Substitutions in a minibinder against a CheW-like protein

The starting design was a 78-residue minibinder that laid its second and third helices against a CheW-like domain-containing protein from the Terrabacteria group. All structures here were computed, and every verdict on binding came from a prediction about the interface, not a measurement.

Target: METKLAVFLVDGEEYGLDIANINTVEKDFNIEYLPDSPKNVKGKIYLRGDEIPVYSLRSKFGIPEKERDKDTRLLISSVKGMPIALEVDKVNGIMDIETTDVFDLPQVIKNNNTSYIKYIAKSGGNLILLLDSDMLLDNEEINLLEELVNI

Starting design: DKEVKRAIKKFKKRFLKLLSENDDVPEVARISFAAMRKLFDKRMRKAKRQGKSLRRVIVAFLKLAYEVKDYLDAKAAQ

Predicted complex (target, then binder):
Amino acid sequence: METKLAVFLVDGEEYGLDIANINTVEKDFNIEYLPDSPKNVKGKIYLRGDEIPVYSLRSKFGIPEKERDKDTRLLISSVKGMPIALEVDKVNGIMDIETTDVFDLPQVIKNNNTSYIKYIAKSGGNLILLLDSDMLLDNEEINLLEELVNI
Amino acid sequence: DKEVKRAIKKFKKRFLKLLSENDDVPEVARISFAAMRKLFDKRMRKAKRQGKSLRRVIVAFLKLAYEVKDYLDAKAAQ
């Protein structure tokens, strides 16, 4: 049995998200930066008339931001029904992965700071951290984003 | 991070010594993962106090956990 993952990079580490949770991948975008936005939120974009908040995974992971470059992408996803744009360093592509190559997060590292990691995929000697999109943002973050984009 | 890498290297040396001195693989596993959890929690707290990336600590210990499991599995198969 297979699952399709979008595989992407943040600070040189591979992450995956079930492609069912991704509406589209945007390359050409213009972020309206919001100086009073929540810590991990850079601002918003307008996509086909919709306002979508931009959430930085670098900031979420405590990694210094980098300048946007030609590889930078927005993964248009949703968190608990709210549209959100996840900023990532690069999208490597779509991977088919067998459930036999997907493992539970080791119990030794489970805590409140690892709740957004659902599974680990092992492929070709590499570890791919499978994210739980519904656990990326806490309820406070979600509420603040809804106010930002008038949802 | 150099500090986390040194802690992991020290843990691995102690683990490999314990595994080499002990044929009770389940007991070595129990002791080793308990010690790993304690070290992981300590490194997470320190990174938080220093304003450093928690993600880098998480990834480092995730890799360590799988490496240790591989060693234990290999020993048990002998």
């Amino acid at each position: 049995m297979e699952t399709k993952l979008a595989v992407f990079l943040v600070d040189g580490e591979e992450y995956g998200l079930d492609i069912a949770n991704i509406n589209t991948v945007e390359k050409d975008f213009n972020i309206e930066y919001l100086p009073d936005s929540p810590k991990n939120v850079k601002g918003k974009i307008y996509l086909r008339g919709d306002e979508i908040p931009v959430y930085s995974l670098r900031s979420k992971f405590g990694i210094p931001e980098k300048e946007r470059d030609k590889d930078t992408r927005l993964l248009i996803s949703s968190v608990k029904g709210m549209p959100i744009a996840l900023e990532v360093d690069k999208v490597n592509g779509i991977m088919d992965i067998e459930t036999t190559d997907v493992f539970d997060l080791p119990q030794v590292i489970k805590n409140n700071n690892t709740s957004y990691i659902k599974y680990i995929a092992k492929s070709g000697g590499n570890l791919i951290l499978l994210l739980d999109s519904d656990m990326l943002l806490d309820n406070e973050e979600i509420n603040l984003l809804e106010e930002l984009v008038n949802i | 991070d150099k500090e986390v890498k040194r802690a992991i290297k020290k843990f691995k040396k102690r683990f490999l010594k314990l595994l080499s001195e002990n044929d009770d693989v389940p007991e070595v596993a129990r002791i080793s993962f308990a010690a790993m959890r304690k070290l992981f929690d300590k490194r997470m707290r320190k990174a938080k106090r220093q304003g450093k990336s928690l993600r880098r600590v998480i990834v480092a210990f995730l890799k360590l956990a799988y490496e240790v499991k591989d060693y234990l599995d290999a020993k048990a198969a002998q």

Binder helix 2 covered the target's V108, I109 and the following loop. Helix 3 ran from the target's D11, E13, Y15 and F61 to a largely nonpolar patch around P106, I120 and L127. Each candidate was made from the working design, the best one so far.

The first candidate changed S to L at position 53, L to N at 54 and Y to E at 66. On the target, the serine had hydrogen-bonded to the F61 backbone, the leucine had touched N113, and the tyrosine had covered the P106 patch. Predicted binding was greatly reduced. The binder shifted, and although L53 found aromatic partners, N54 and E66 had no lasting contacts, probably being too polar to replace the lost packing.

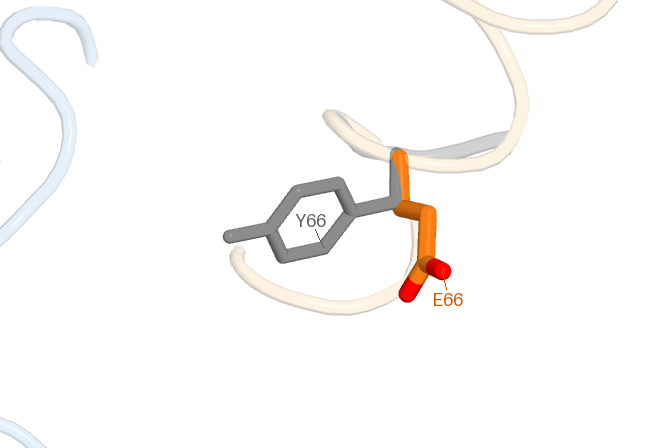
Y to E at position 66, with the old binder overlaid on the new pose, old side chain gray and new orange; target residues, blue elsewhere, are not drawn. In every panel, a dashed line is a polar contact in that particular model; the text goes by what most predictions agree on, which may be fewer bonds.

Next came F to N at position 40, V to F at 59 and Y to R at 66. The originals had respectively met the target's I109, grazed E13 and L129, and covered the P106 patch. Predicted binding fell sharply, and the binder could not be placed reliably. Losing an aromatic contact from each helix was a plausible cause.

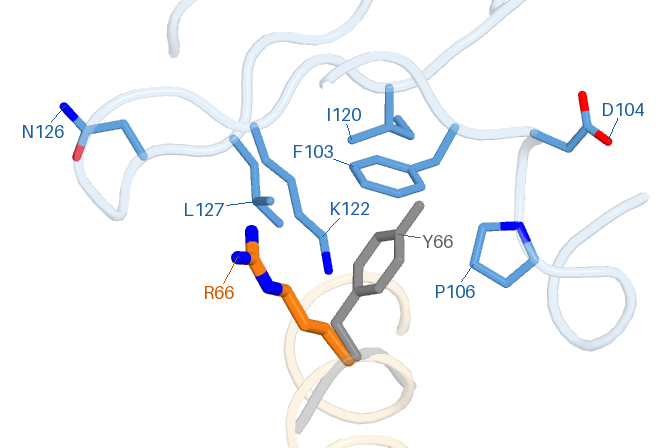
Y to R at position 66, overlaid on the earlier pose near target P106, I120 and K122.

M to L at position 36 and F to Y at 40 altered residues resting on the target's V108 and I109. Predicted binding improved, and both substitutions entered the working design. Each kept its packing partner, while Y40 added hydrogen bonds to the target's I109 backbone and N111. The added hydroxyl may have suited this polar loop, though neither substitution was tested alone.

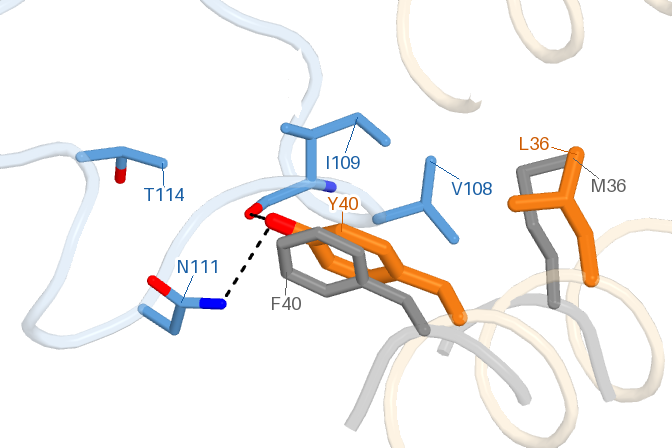
F to Y at position 40 and M to L at 36, beside target V108, I109 and N111.

The following candidate changed L to H at position 36, Y to G at 40 and A to V at 65, all residues lying against the target's V108 or I109. Predicted binding was much reduced, with no dependable pose. Glycine removes the ring and tends to weaken helices, and histidine probably matched the target's valine poorly.

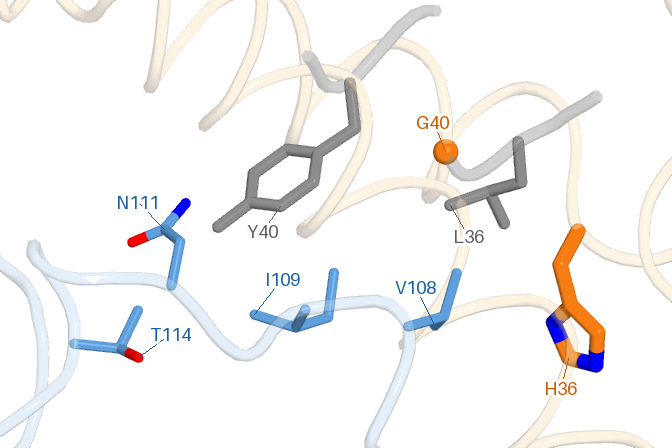
Y to G at position 40 and L to H at 36, overlaid on the earlier pose near target V108 and I109.

A to V at position 65 was then combined with V to I at 59 and Y to K at 71. The alanine had touched target I109, the valine had skimmed E13 and L129, and the tyrosine had no regular partner. Predicted binding was essentially unchanged, so the working design stayed. V65 reached the target's P106, V108 and I109, and I59 met L129, but packing lost elsewhere may have offset this.

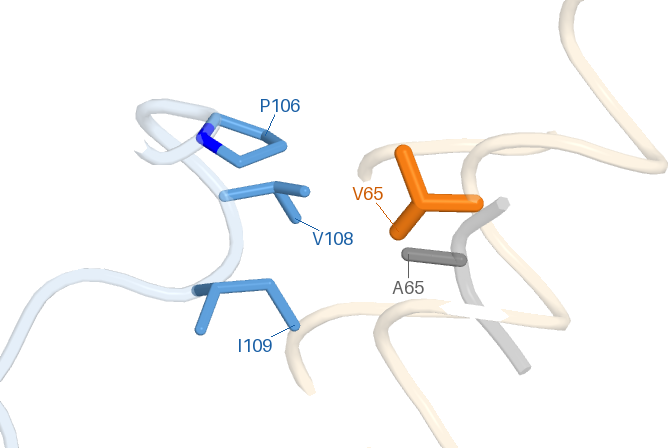
A to V at position 65, with target P106, V108 and I109.

Another candidate paired V to I at position 59, that same glancing contact, with P to E at 26, which had no steady target partner. This reduced predicted binding. I59 again met target L129 and E26 stayed unengaged, so the contacts did not explain the decline.

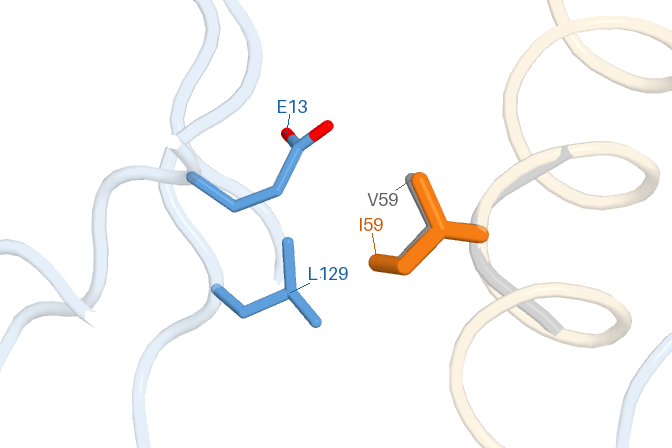
V to I at position 59, near target E13 and L129.

Y to K at position 40, L to T at 54 and R to Y at 55 followed. The first two had engaged the target's loop from I109 to N113, and the arginine had formed a salt bridge with its D11. Predicted binding dropped steeply. Y55 packed against target Y15, F61 and I117, but T54 disengaged, K40 lacked the bond to target N111, and binder R37 lost backbone hydrogen bonds. A looser hold on the loop probably outweighed the new packing.

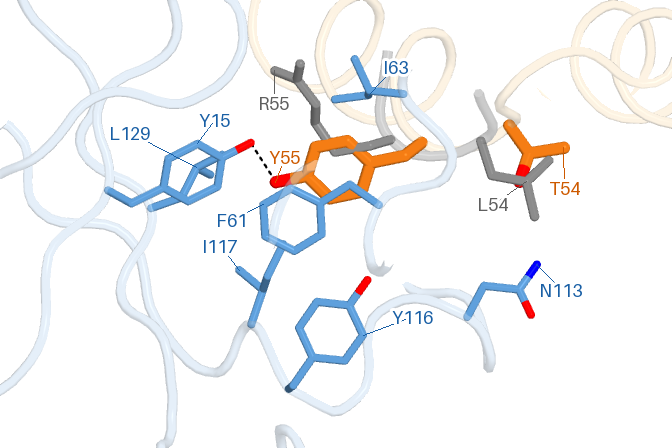
R to Y at position 55 and L to T at 54, with target Y15, F61 and N113.

The next substitutions were L to D at position 36, Y to W at 40 and L to F at 54, at contacts with the target's V108, I109 and N113. Predicted binding was severely reduced, and no credible arrangement emerged. A charge beside nonpolar V108, or crowding by the larger rings, could have been responsible.

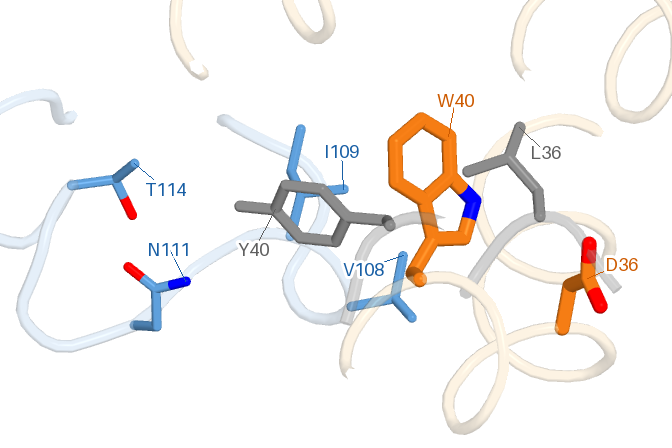
Y to W at position 40 and L to D at 36, near target V108, I109 and N111.

L to K at position 62 and K to I at 63 replaced a leucine seated on target P106, I120 and L127 and a lysine paired with target E13. Predicted binding fell a long way, leaving the pose uncertain. The swap likely mismatched both sites, offering charge to a nonpolar patch and hydrocarbon to an acid.

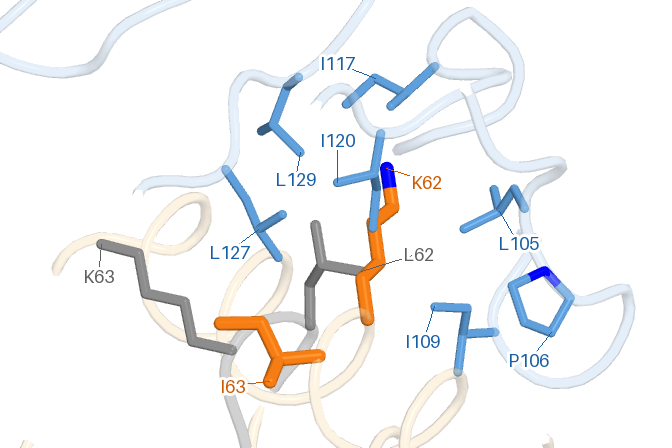
L to K at position 62 and K to I at 63, with target P106, I120 and L127.

R to V at position 55 and Y to W at 66 changed the partners of the target's D11 and P106 patch. Predicted binding stayed about level, and neither was kept. V55 touched target F61, while W66 held the patch and reached target F103. The salt bridge from position 55 therefore seemed dispensable, at least in this pairing.

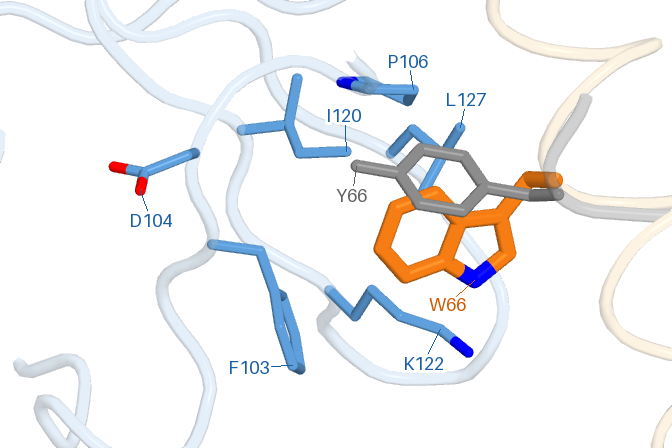
Y to W at position 66, beside target F103, P106 and I120.

Then came Y to F at position 40, R to E at 56 and V to P at 59. On the target, these had bonded to I109 and N111, paired with D11, and brushed E13 and L129. The reduction in predicted binding was large, and no trustworthy pose remained. Proline may have disrupted helix 3, glutamate may have repelled D11, and phenylalanine lacked the bonding hydroxyl.

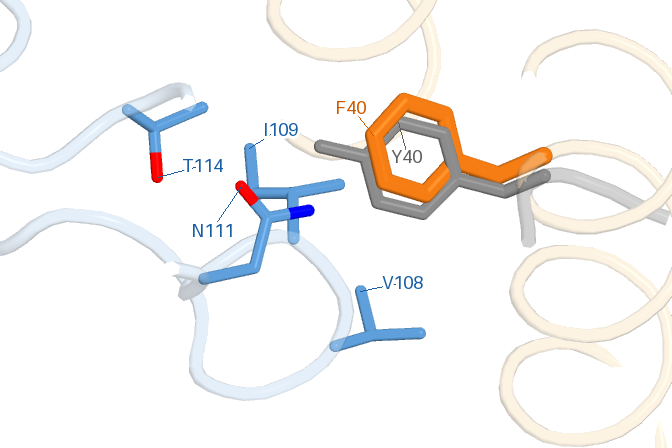
Y to F at position 40, near target I109 and N111.

R to H at position 56 and Y to F at 66 revisited the contacts with the target's D11 and P106 patch. With predicted binding roughly unchanged, the working design stood. H56 lost the salt bridge, but F66 kept the patch and added target F103, and binder D70 paired with target K122, perhaps compensating.

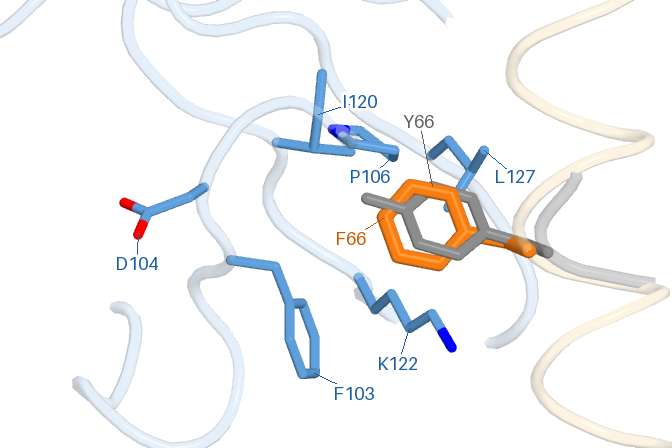
Y to F at position 66, with target F103, P106 and K122.

Y to F at position 66 recurred alongside R to M at 37, whose arginine had hydrogen-bonded to the target backbone at V108 and K110. Predicted binding was greatly reduced, without a reliable pose. Since F66 had just been tolerated, the likelier cause was methionine, whose side chain cannot donate those hydrogen bonds.

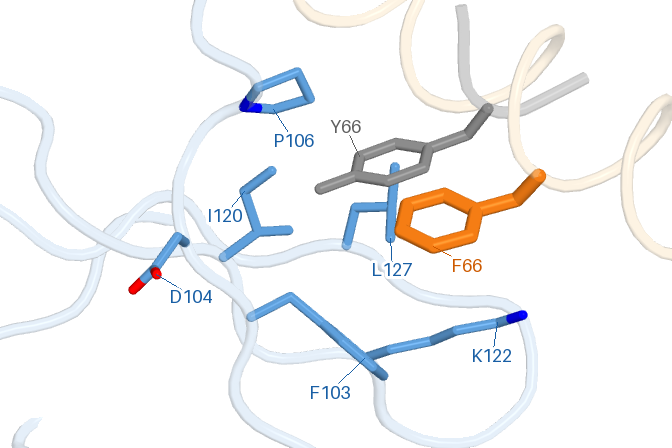
Y to F at position 66, near target P106, I120 and L127.

The next candidate changed L to M at position 36, R to M at 55 and A to V at 65. On the target, the leucine had touched V108, the arginine D11, E13, Y15 and F61, and the alanine I109. Predicted binding improved greatly, and this became the working design. M36 kept its partner, M55 lay among target Y15, F61, Y116 and I117, and V65 spanned target P106 and I109. Flexible, nonpolar methionine plausibly suited that aromatic cluster, although the credit could not be divided.

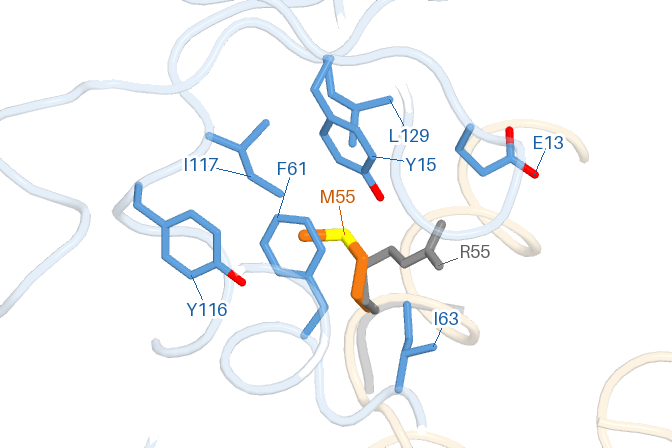
R to M at position 55, among target Y15, F61, Y116 and I117.

K to Q at position 63 and Y to F at 66 altered the salt bridge to target E13 and the ring on the P106 patch. Predicted binding hardly moved, and the pair was set aside. Q63 only grazed the target, while F66 still lay on target I120, K122 and L127, suggesting that neither bridge nor hydroxyl was essential.

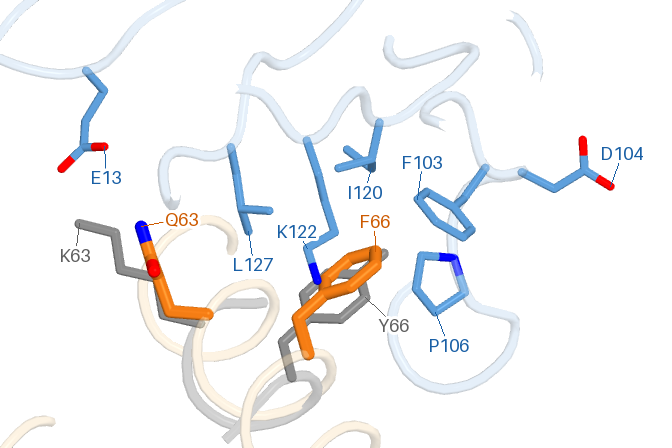
Y to F at position 66 and K to Q at 63, with target E13, I120 and L127.

I to F at position 58 and F to M at 61 replaced binder residues that touched target T114 and, faintly, I109. Predicted binding was reduced. F58 reached widely, including to target L105, I117 and L129, but binder M36, Y40 and M44 each lost a contact. The larger ring may have pushed helix 2 away.

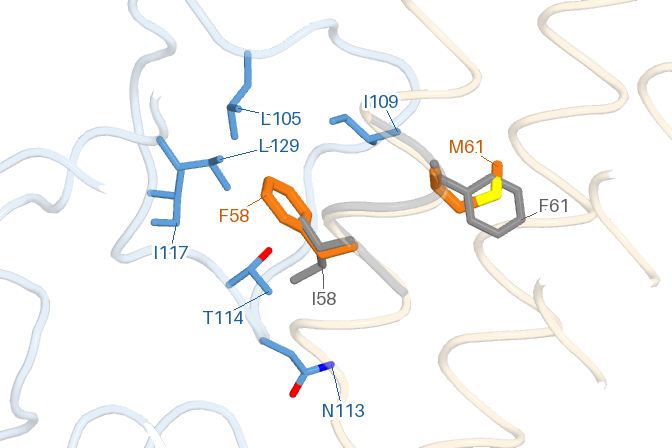
I to F at position 58 and F to M at 61, near target I109, T114 and I117.

R to E at position 37 and L to Y at 54 changed the residues bonding to the target backbone around V108 and resting on its N113. The result was reduced predicted binding. Y54 gained hydrogen bonds to target K60 and Y116, but E37 kept only its packing, probably because glutamate cannot donate hydrogen bonds to backbone carbonyls.

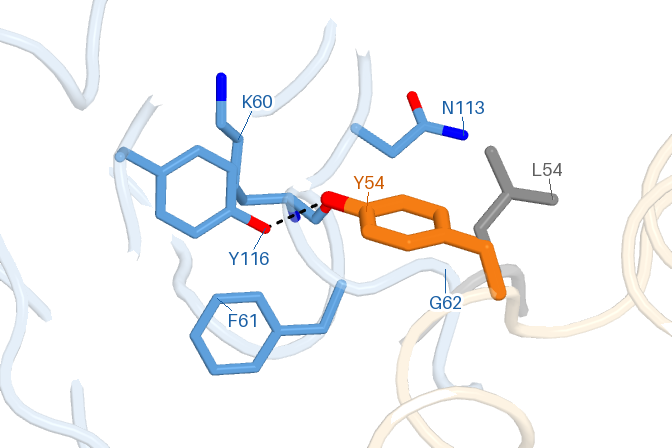
L to Y at position 54, with target K60, N113 and Y116.

Y to W at position 40 was tried with F to M at 61. The tyrosine had bonded to target I109 and N111, and the phenylalanine had scarcely reached I109. Predicted binding decreased sharply. W40 packed against the loop without those hydrogen bonds, and M61 remained marginal. Bulk apparently could not replace the hydroxyl, though M61, present in both candidates that changed this position, may also have hurt.

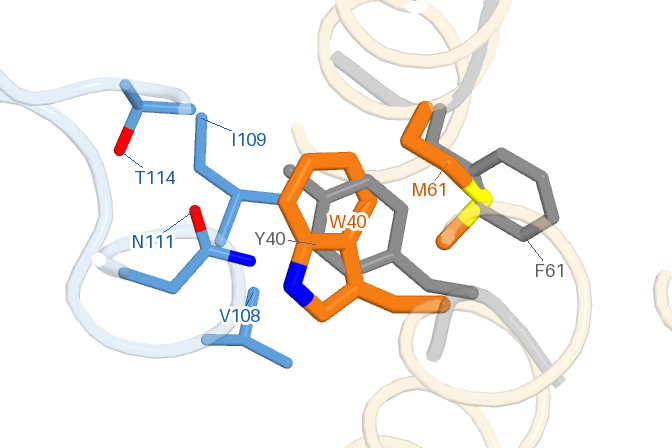
Y to W at position 40 and F to M at 61, beside target I109, N111 and T114.

V to R at position 59, L to I at 62 and V to Y at 65 altered contacts with the target's E13, P106 patch and I109. Predicted binding was effectively unchanged, and none was adopted. R59 formed a salt bridge with target E13 and several hydrogen bonds, while I62 and Y65 maintained nonpolar packing. The cost of stripping water from arginine may have cancelled its gains.

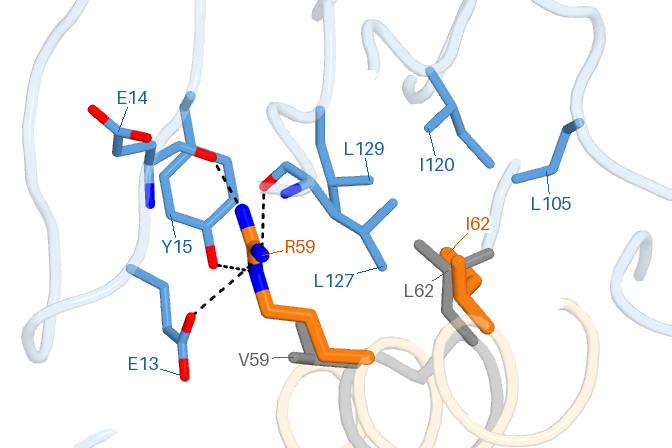
L to I at position 62 and V to R at 59, with target E13, Y15 and I120.

The best design overall carried F to Y at position 40, R to M at 55 and A to V at 65, with position 36 back at methionine. Its predicted binding was greatly improved over the start, and its interface was modelled with confidence.

Final design: DKEVKRAIKKFKKRFLKLLSENDDVPEVARISFAAMRKLYDKRMRKAKRQGKSLMRVIVAFLKLVYEVKDYLDAKAAQ

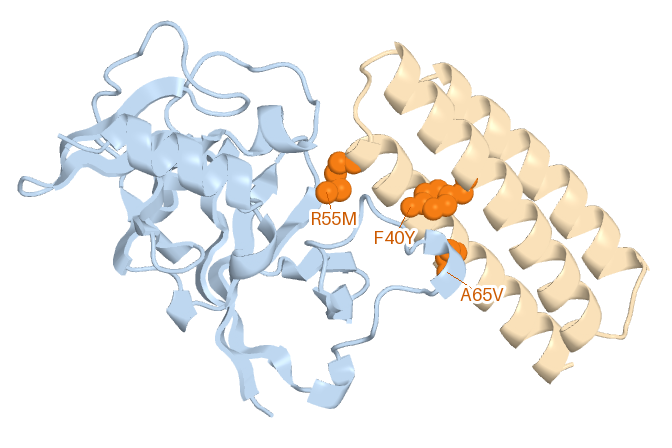
The final complex, target pale blue and binder pale orange, with side chains that differ from the start as orange spheres.

On binder helix 2, the predictions favored hydrogen-bond donors facing the target's Q107 to N111 stretch, namely arginine at 37 and tyrosine at 40, with methionine or leucine at 36. On helix 3, they favored nonpolar packing: methionine at 55 in the target's aromatic cluster, together with valine at 65, an aliphatic residue at 62 and an aromatic ring at 66, where Y, F and W all served. Individual salt bridges from positions 55, 56 and 63 appeared replaceable.

The predictions went against candidates that put charge at binder positions 36, 62 or 66, removed the donors at 37 or 40, or placed glycine or proline within the contact helices, though these changes always came with others. Extra contacts from large rings brought no predicted benefit when helix 2 lost part of its hold on the target's loop.